The target is a Spy/CpxP family protein refolding chaperone from an unclassified Cupriavidus, possibly just one domain of it. The binding site is a largely helical surface where nonpolar side chains lie among arginines, next to a flexible stretch rich in glycine and methionine.

Target sequence: MGPDMMGGGMGPGMMGGYGEGHGMGMGAQHWARIPGMNLSDEQRAKINRIADDTRKAHCTTVGAMMDQQARLRDLYGAQKPDEAAIDDTYKTIGKLRSQMYDSTVDAHKRMEAVLTKEQQDVLHRYWR

Starting binder, a 90-residue minibinder: SEKKRRFIEYMRRVIKDFVFIFMIILPFEPFFGGGSGDPESAEEKLSSYGSILEGLESLLRDFESSDADEDEVEAKLERLMARLRAALEA

In silico complex, binder last:
Amino acid sequence: MGPDMMGGGMGPGMMGGYGEGHGMGMGAQHWARIPGMNLSDEQRAKINRIADDTRKAHCTTVGAMMDQQARLRDLYGAQKPDEAAIDDTYKTIGKLRSQMYDSTVDAHKRMEAVLTKEQQDVLHRYWR
Amino acid sequence: SEKKRRFIEYMRRVIKDFVFIFMIILPFEPFFGGGSGDPESAEEKLSSYGSILEGLESLLRDFESSDADEDEVEAKLERLMARLRAALEA
């Protein structure tokens, strides 16, 4: 995340910034908007399935992260601090974040693999 | 107080993690062309995320800058976290 994204408010302004098409979507509609891409119906379906599978995996991992956040709340609210448990909870949250990031990278690679070589060349010229 | 300091640290972690979550999940929501879901439902979810995150940031800022009632801050935080879980599960 760049300095502008880290230094600013992350509420409505962040959502507005994401709506301007700077790599926002990962589904077939997003890829199809690239000039010259010419996705087939079969390619659109494959890309959308990868996006759906990734979203479902993300929902599961987010649930686990929120459970860990609840554990942190309880640990910080306890009469005596349990520093080892707090540290362990932070480490678990870190692992879950890495899982989400890796899943996103994997989804992008799998979607690119749906494209023909010619389409991949179009894509790389557009995003360069 | 020590309890106040610990809750400030917890609140900062919550905000950081949800910023990360939003950055990762948004590209796969139907509103941004991700998958086959209902774009209107995804747009409502995104609006909820933004409102909740802004609420969390405001609550932290107020708590850091004043002698706000710690019990009231905890209650408001719990309500925001419950809203967030509901929005993520919808």
């Amino acid at each position: 995340m760049g300095p502008d994204m880290m230094g600013g408010g992350m509420g409505p302004g962040m959502m507005g910034g994401y709506g301007e098409g700077h790599g926002m979507g990962m589904g077939a509609q997003h890829w199809a908007r690239i000039p010259g891409m010419n996705l087939s119906d079969e390619q659109r379906a494959k890309i959308n399935r990868i996006a759906d599978d990734t979203r479902k995996a993300h929902c599961t991992t987010v649930g686990a992260m929120m459970d860990q956040q609840a554990r942190l709340r309880d640990l910080y609210g306890a009469q005596k601090p349990d520093e080892a448990a707090i540290d362990d909870t932070y480490k678990t949250i870190g692992k879950l974040r890495s899982q989400m990031y890796d899943s996103t990278v994997d989804a992008h690679k799998r979607m690119e693999a749906v494209l023909t070589k010619e389409q991949q060349d179009v894509l790389h010229r557009y995003w360069r | 107080s020590e309890k106040k300091r610990r809750f400030i640290e917890y609140m900062r972690r919550v905000i950081k993690d949800f910023v990360f979550i939003f950055m990762i999940i948004l590209p796969f929501e139907p509103f941004f062309g991700g998958g086959s879901g209902d774009p209107e439902s995804a747009e409502e979810k995104l609006s909820s995320y933004g409102s909740i995150l802004e609420g969390l940031e405001s609550l932290l800022r107020d708590f850091e800058s004043s002698d706000a009632d710690e019990d009231e801050v905890e209650a408001k935080l719990e309500r925001l976290m419950a809203r967030l879980r509901a929005a993520l599960e919808a």

The binder's first helix makes most of the starting contacts, running from target Y76 past Q69 and M100 to H58, while its third helix meets target V62, M66 and R73. All structures and outcomes here come from computer prediction, and none is measured. Each design is compared with the working design, the best found up to that point.

## Design 1: position 40

With E to P at position 40, predicted binding parallels that of the starting binder, which remains the working design. Neither residue makes steady target contact from this spot in the second helix, which may explain the tolerance.

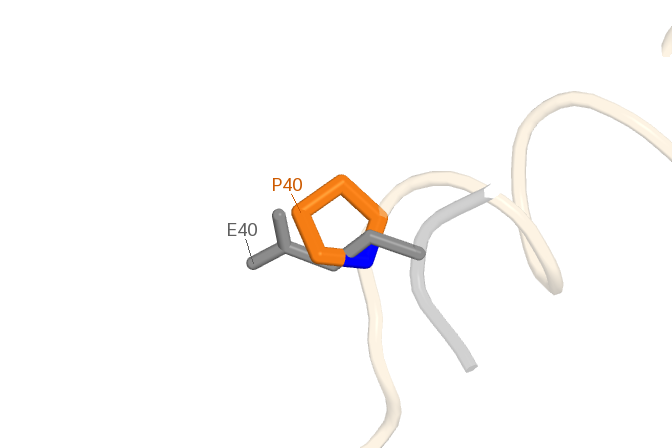
E to P at position 40, with no target residue near enough to draw; close-ups show the old side chain gray, the new one orange and target residues blue. These views use one predicted model apiece and draw its polar contacts as dashes; a bond that most other predictions lack is treated as absent in the text.

## Design 2: position 34

G to D at position 34 weakens predicted binding. The loop glycine grazes target G27, A51 and D52, whereas aspartate only brushes N48, and neighboring binder G33 loses its backbone hydrogen bond to target A28. The loop may need glycine's flexibility, or disfavor an acid near target D52.

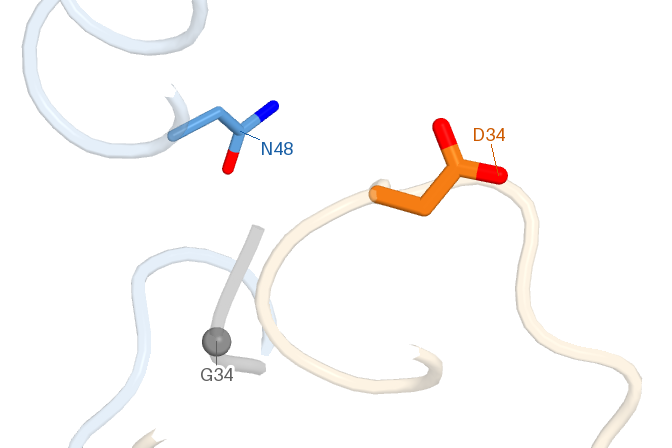
G to D at position 34 beside target N48, with the old binder laid onto the new pose.

## Design 3: positions 10, 34, 78 and 88

Against the working design, Y to H at position 10, G to A at 34, E to R at 78 and L to K at 88 together lower predicted affinity sharply. The model cannot place this binder reliably. Binder Y10 normally lies against target L72, R73 and Y76, E78 pairs with target R73, and L88 touches target V62. Lost packing and charge repulsion are plausible causes, but no swap is isolated.

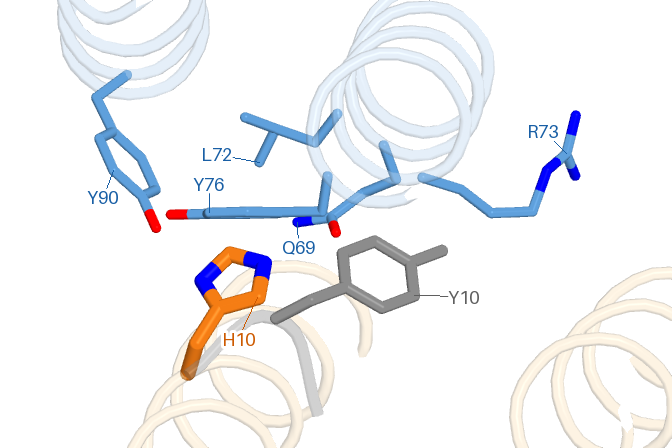
Y to H at position 10, laid onto the earlier pose, with target Q69, L72, R73, Y76 and Y90.

## Design 4: position 27

The predicted affinity conferred by P to M at position 27 trails that of the working design. This first-helix residue keeps its contact and backbone hydrogen bond with target M26, but leaves target G25 as the pose shifts. The longer side chain may fit poorly here.

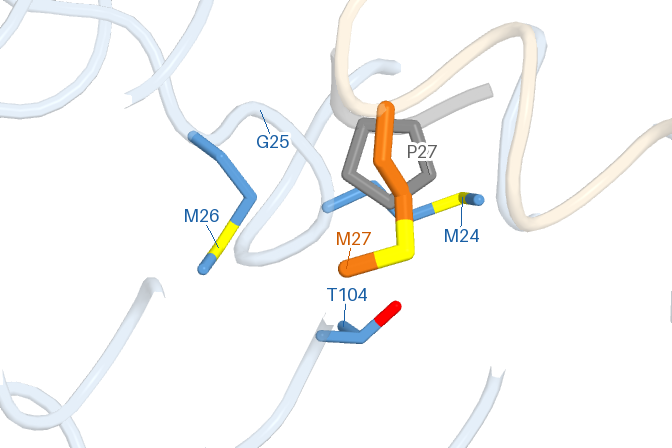
P to M at position 27, with target M24, G25, M26 and T104.

## Design 5: positions 18, 20, 22 and 29

Combining F to A at position 18, F to L at 20, F to E at 22 and E to K at 29 gives far weaker predicted binding than the working design. No dependable pose emerges. Of the original residues, only F20 contacts the target firmly, at R97 and M100. Stripping these aromatic rings from the first helix could harm both interface and fold.

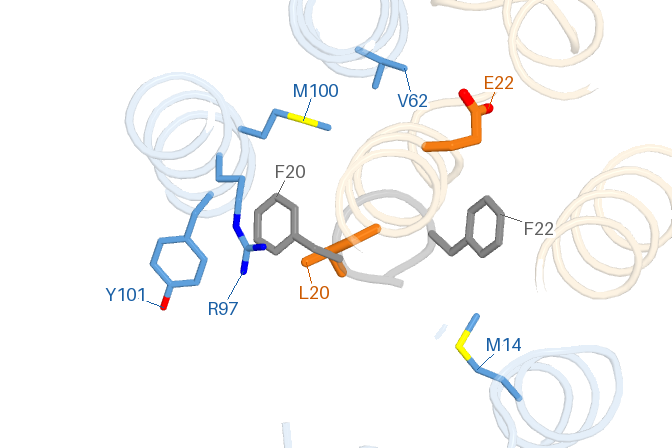
F to L at position 20 and F to E at 22, laid onto the earlier pose, with target M14, V62, R97, M100 and Y101.

## Design 6: position 24

For I to L at position 24, the predicted verdict is an impaired binder. Isoleucine sits among target H58, M100 and Y101, while leucine keeps M100 but trades the aromatic partners for T104. Since the side chains are isomers, branching appears to matter beyond hydrophobicity.

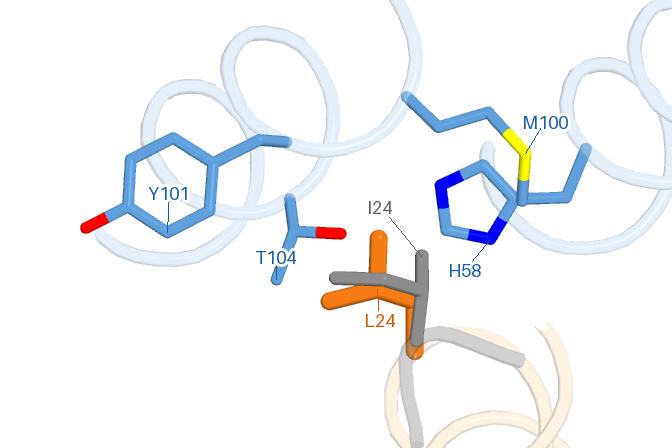
I to L at position 24, with target H58, M100, Y101 and T104.

## Design 7: position 29

With E to K at position 29 alone, predicted binding underperforms the working design. Both residues merely skim target R55, but lysine brings a like charge toward it. Repulsion may explain why the pose shifts and binder F32 loses target M24.

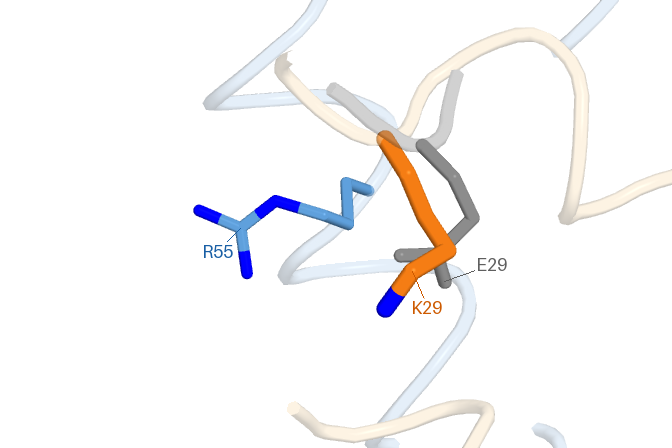
E to K at position 29, beside target R55.

## Design 8: positions 36, 54, 85 and 88

S to K at position 36, E to D at 54, R to F at 85 and L to P at 88 greatly weaken predicted binding. The pose moves, position 36 loses its hydrogen bonds to target D52, position 85 its salt bridge to target D67, and position 88 its contact with target V62. Binder D54 gains a hydrogen bond to the target G11 backbone. Proline may also disrupt the third helix, though the effects cannot be separated.

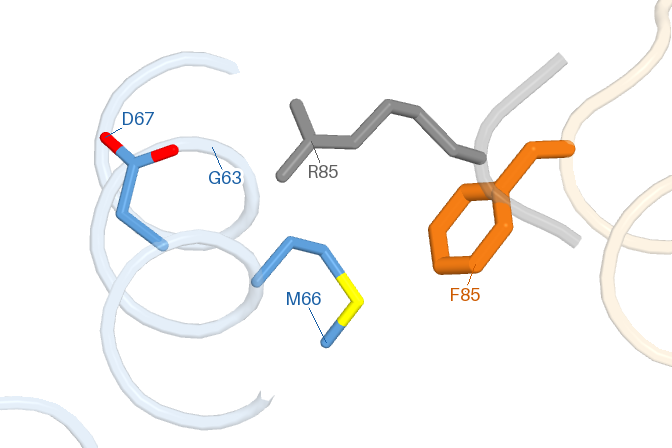
R to F at position 85, with target G63, M66 and D67.

## Design 9: positions 32, 44, 52 and 81

With the working design as baseline, F to Y at position 32, E to R at 44, I to A at 52 and M to Q at 81 raise predicted affinity. In a shifted pose, the ring at 32 leaves target Y18, M24 and G25 for R55. In the third helix, glutamine hydrogen-bonds to target Q69, which methionine only grazed. Positions 44 and 52 stay clear of the target. No swap can be credited alone, and all four enter the new working design.

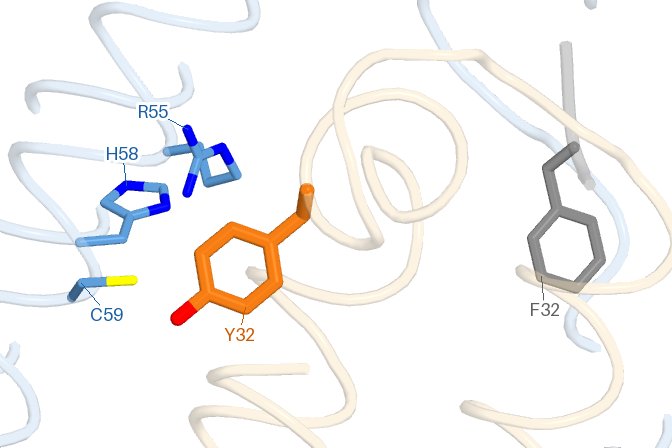
F to Y at position 32, with target R55, H58 and C59 and the old binder laid onto the new pose.

## Design 10: position 27

The predicted affinity conferred by P to S at position 27 exceeds that of the working design, and the swap is kept. Serine gives up the backbone hydrogen bond to target M26 and only lightly touches M26, T104 and H108, so contacts do not explain the gain. Given the earlier methionine result, a small residue may suit this spot.

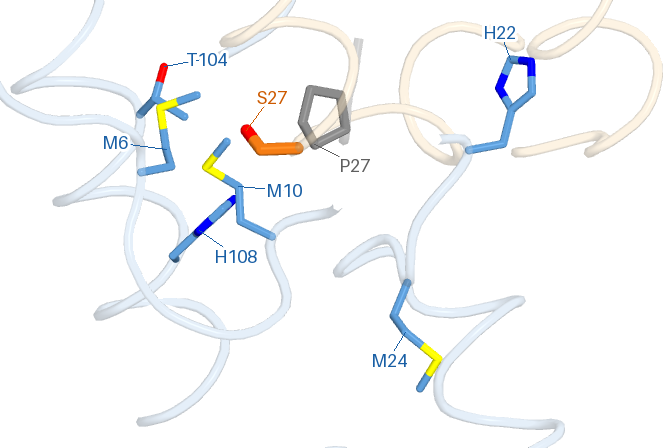
P to S at position 27, with target M6, M10, H22, M24, T104 and H108.

## Design 11: position 21

I to Q at position 21 is predicted to bind far more weakly than the working design. Isoleucine nestles among target V62, M65 and M100, whereas the glutamine variant has no reliable placement. Burying a polar amide in this nonpolar patch is probably costly.

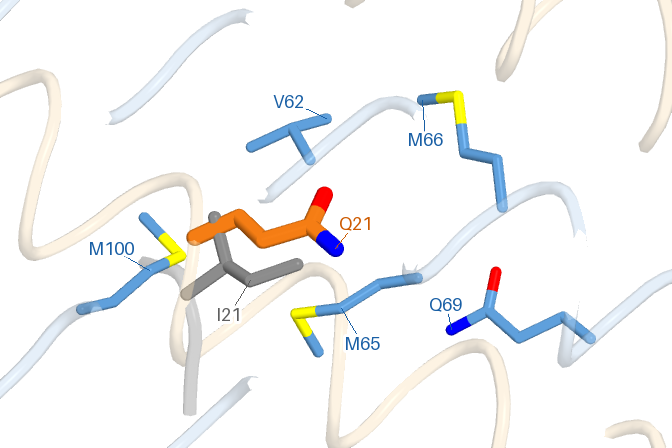
I to Q at position 21, with target V62, M65, M66, Q69 and M100.

## Design 12: position 18

F to Y at position 18 yields a much impaired binder in the prediction. Tyrosine keeps phenylalanine's contact with target M66 and adds a hydrogen bond to target Q69. However, binder I24 loses target Y101 and binder F28 loses target H108. The hydroxyl may unsettle the helix, although the local contacts do not explain so large a drop.

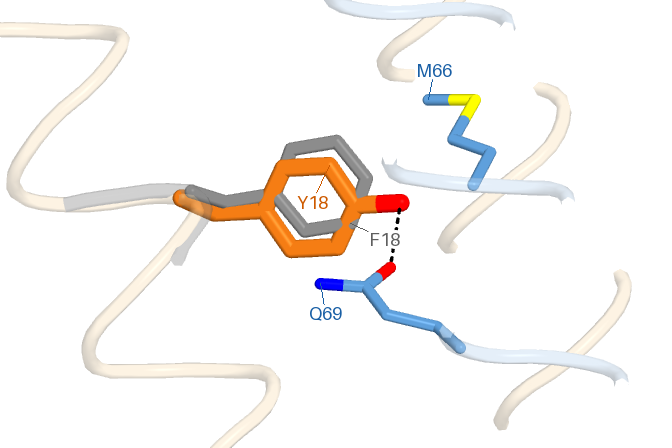
F to Y at position 18, with target M66 and Q69.

## Design 13: position 13

With R to Y at position 13, predicted binding roughly matches the working design, which is retained. Tyrosine keeps arginine's contact with target Y90 and adds L72 and I93, but the pose shifts and binder E74 loses packing against target R73. These changes may offset each other.

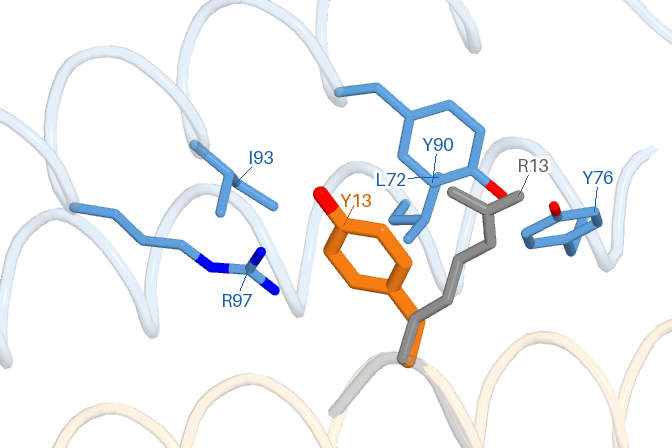
R to Y at position 13, with target L72, Y76, Y90, I93 and R97.

## Design 14: position 18

F to I at position 18 weakens predicted binding. Isoleucine loses target M66, and in the altered pose binder Y10 and D17 lose their hydrogen bonds to target Q69. Together with the tyrosine result, this suggests a close fit for an unsubstituted phenyl ring.

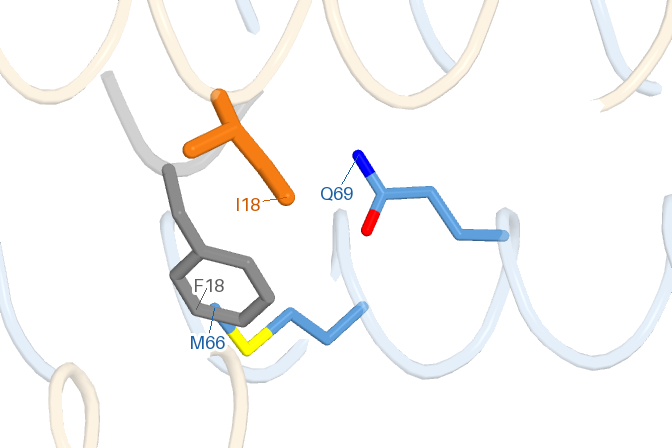
F to I at position 18, with target M66 and Q69.

## Design 15: positions 16, 22, 29 and 53

Relative to the working design, K to W at position 16, F to V at 22, E to H at 29 and L to M at 53 lower predicted affinity sharply. Tryptophan removes a like charge near target R97 and reaches target M1 and M5, while position 29 stays out of contact. Positions 22 and 53 both lose target Y18 as the pose changes, a possible cause that is not isolated.

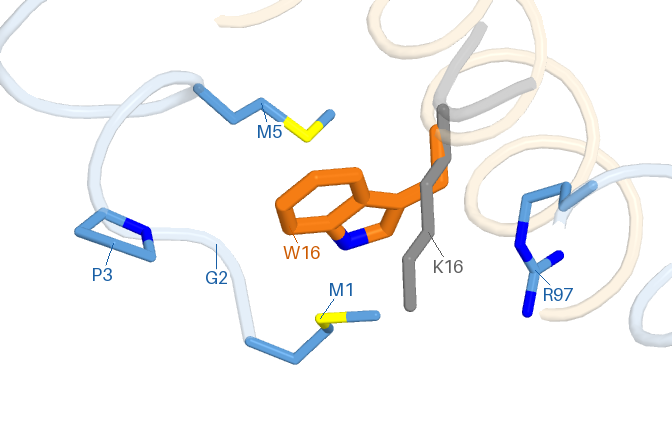
K to W at position 16, with target M1, G2, P3, M5 and R97.

## Design 16: position 74

The predicted affinity conferred by E to F at position 74 falls below that of the working design. This third-helix residue still lies against target R73 but cannot form glutamate's salt bridge, suggesting that the charge matters.

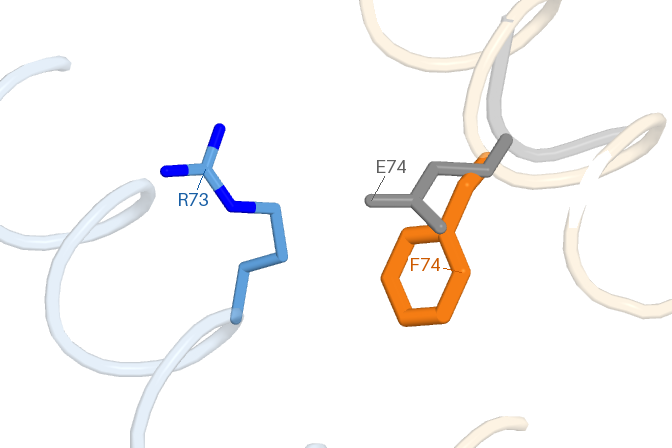
E to F at position 74, beside target R73.

## Design 17: position 30

P to T at position 30 gives stronger predicted binding than the working design and is carried forward. Proline rests against target G27, whereas threonine just brushes G23, M24 and H30. The benefit seems indirect: in the new pose, binder F28 and E29 engage target R55, through packing and a salt bridge respectively, and binder Y32 meets target W31.

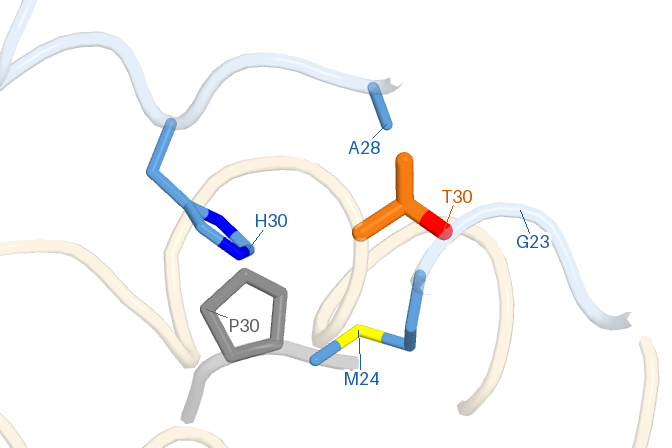
P to T at position 30, with target G23, M24, A28 and H30 and the old binder laid onto the new pose.

## What the target favors

The best design overall is design 17, which also carries the swaps from designs 9 and 10. Its interface is modelled confidently, and its predicted binding is far stronger than at the start.

Final sequence: SEKKRRFIEYMRRVIKDFVFIFMIILSFETFYGGGSGDPESAERKLSSYGSALEGLESLLRDFESSDADEDEVEAKLERLQARLRAALEA

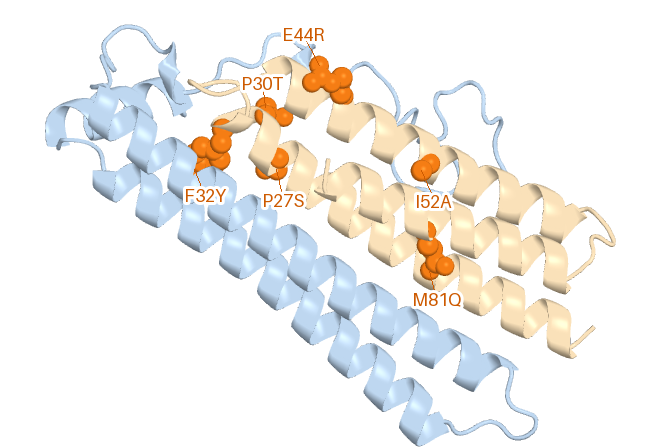
The final complex, with the target pale blue, the binder pale orange and side chains that differ from the start as orange spheres.

The predictions favor a nonpolar first-helix face, with phenylalanine at 18 against target M66 and isoleucines at 21 and 24 around target M100. In the final model, binder Y10, F20 and F28 extend this face, while F31 and Y32 meet target W31. Binder D17 and Q81 hydrogen-bond to target Q69. Acidic side chains suit the target's arginines: binder D17 at R97, E29 at R55, and E74 or E78 at R73. Serine at 27 and threonine at 30 are preferred to proline.

The predictions disfavor a polar amide at 21, methionine at 27, lysine at 29, aspartate at 34 and loss of the acid at 74. Even conservative swaps at 18 and 24 fare worse, so shape appears to matter more there than added contacts.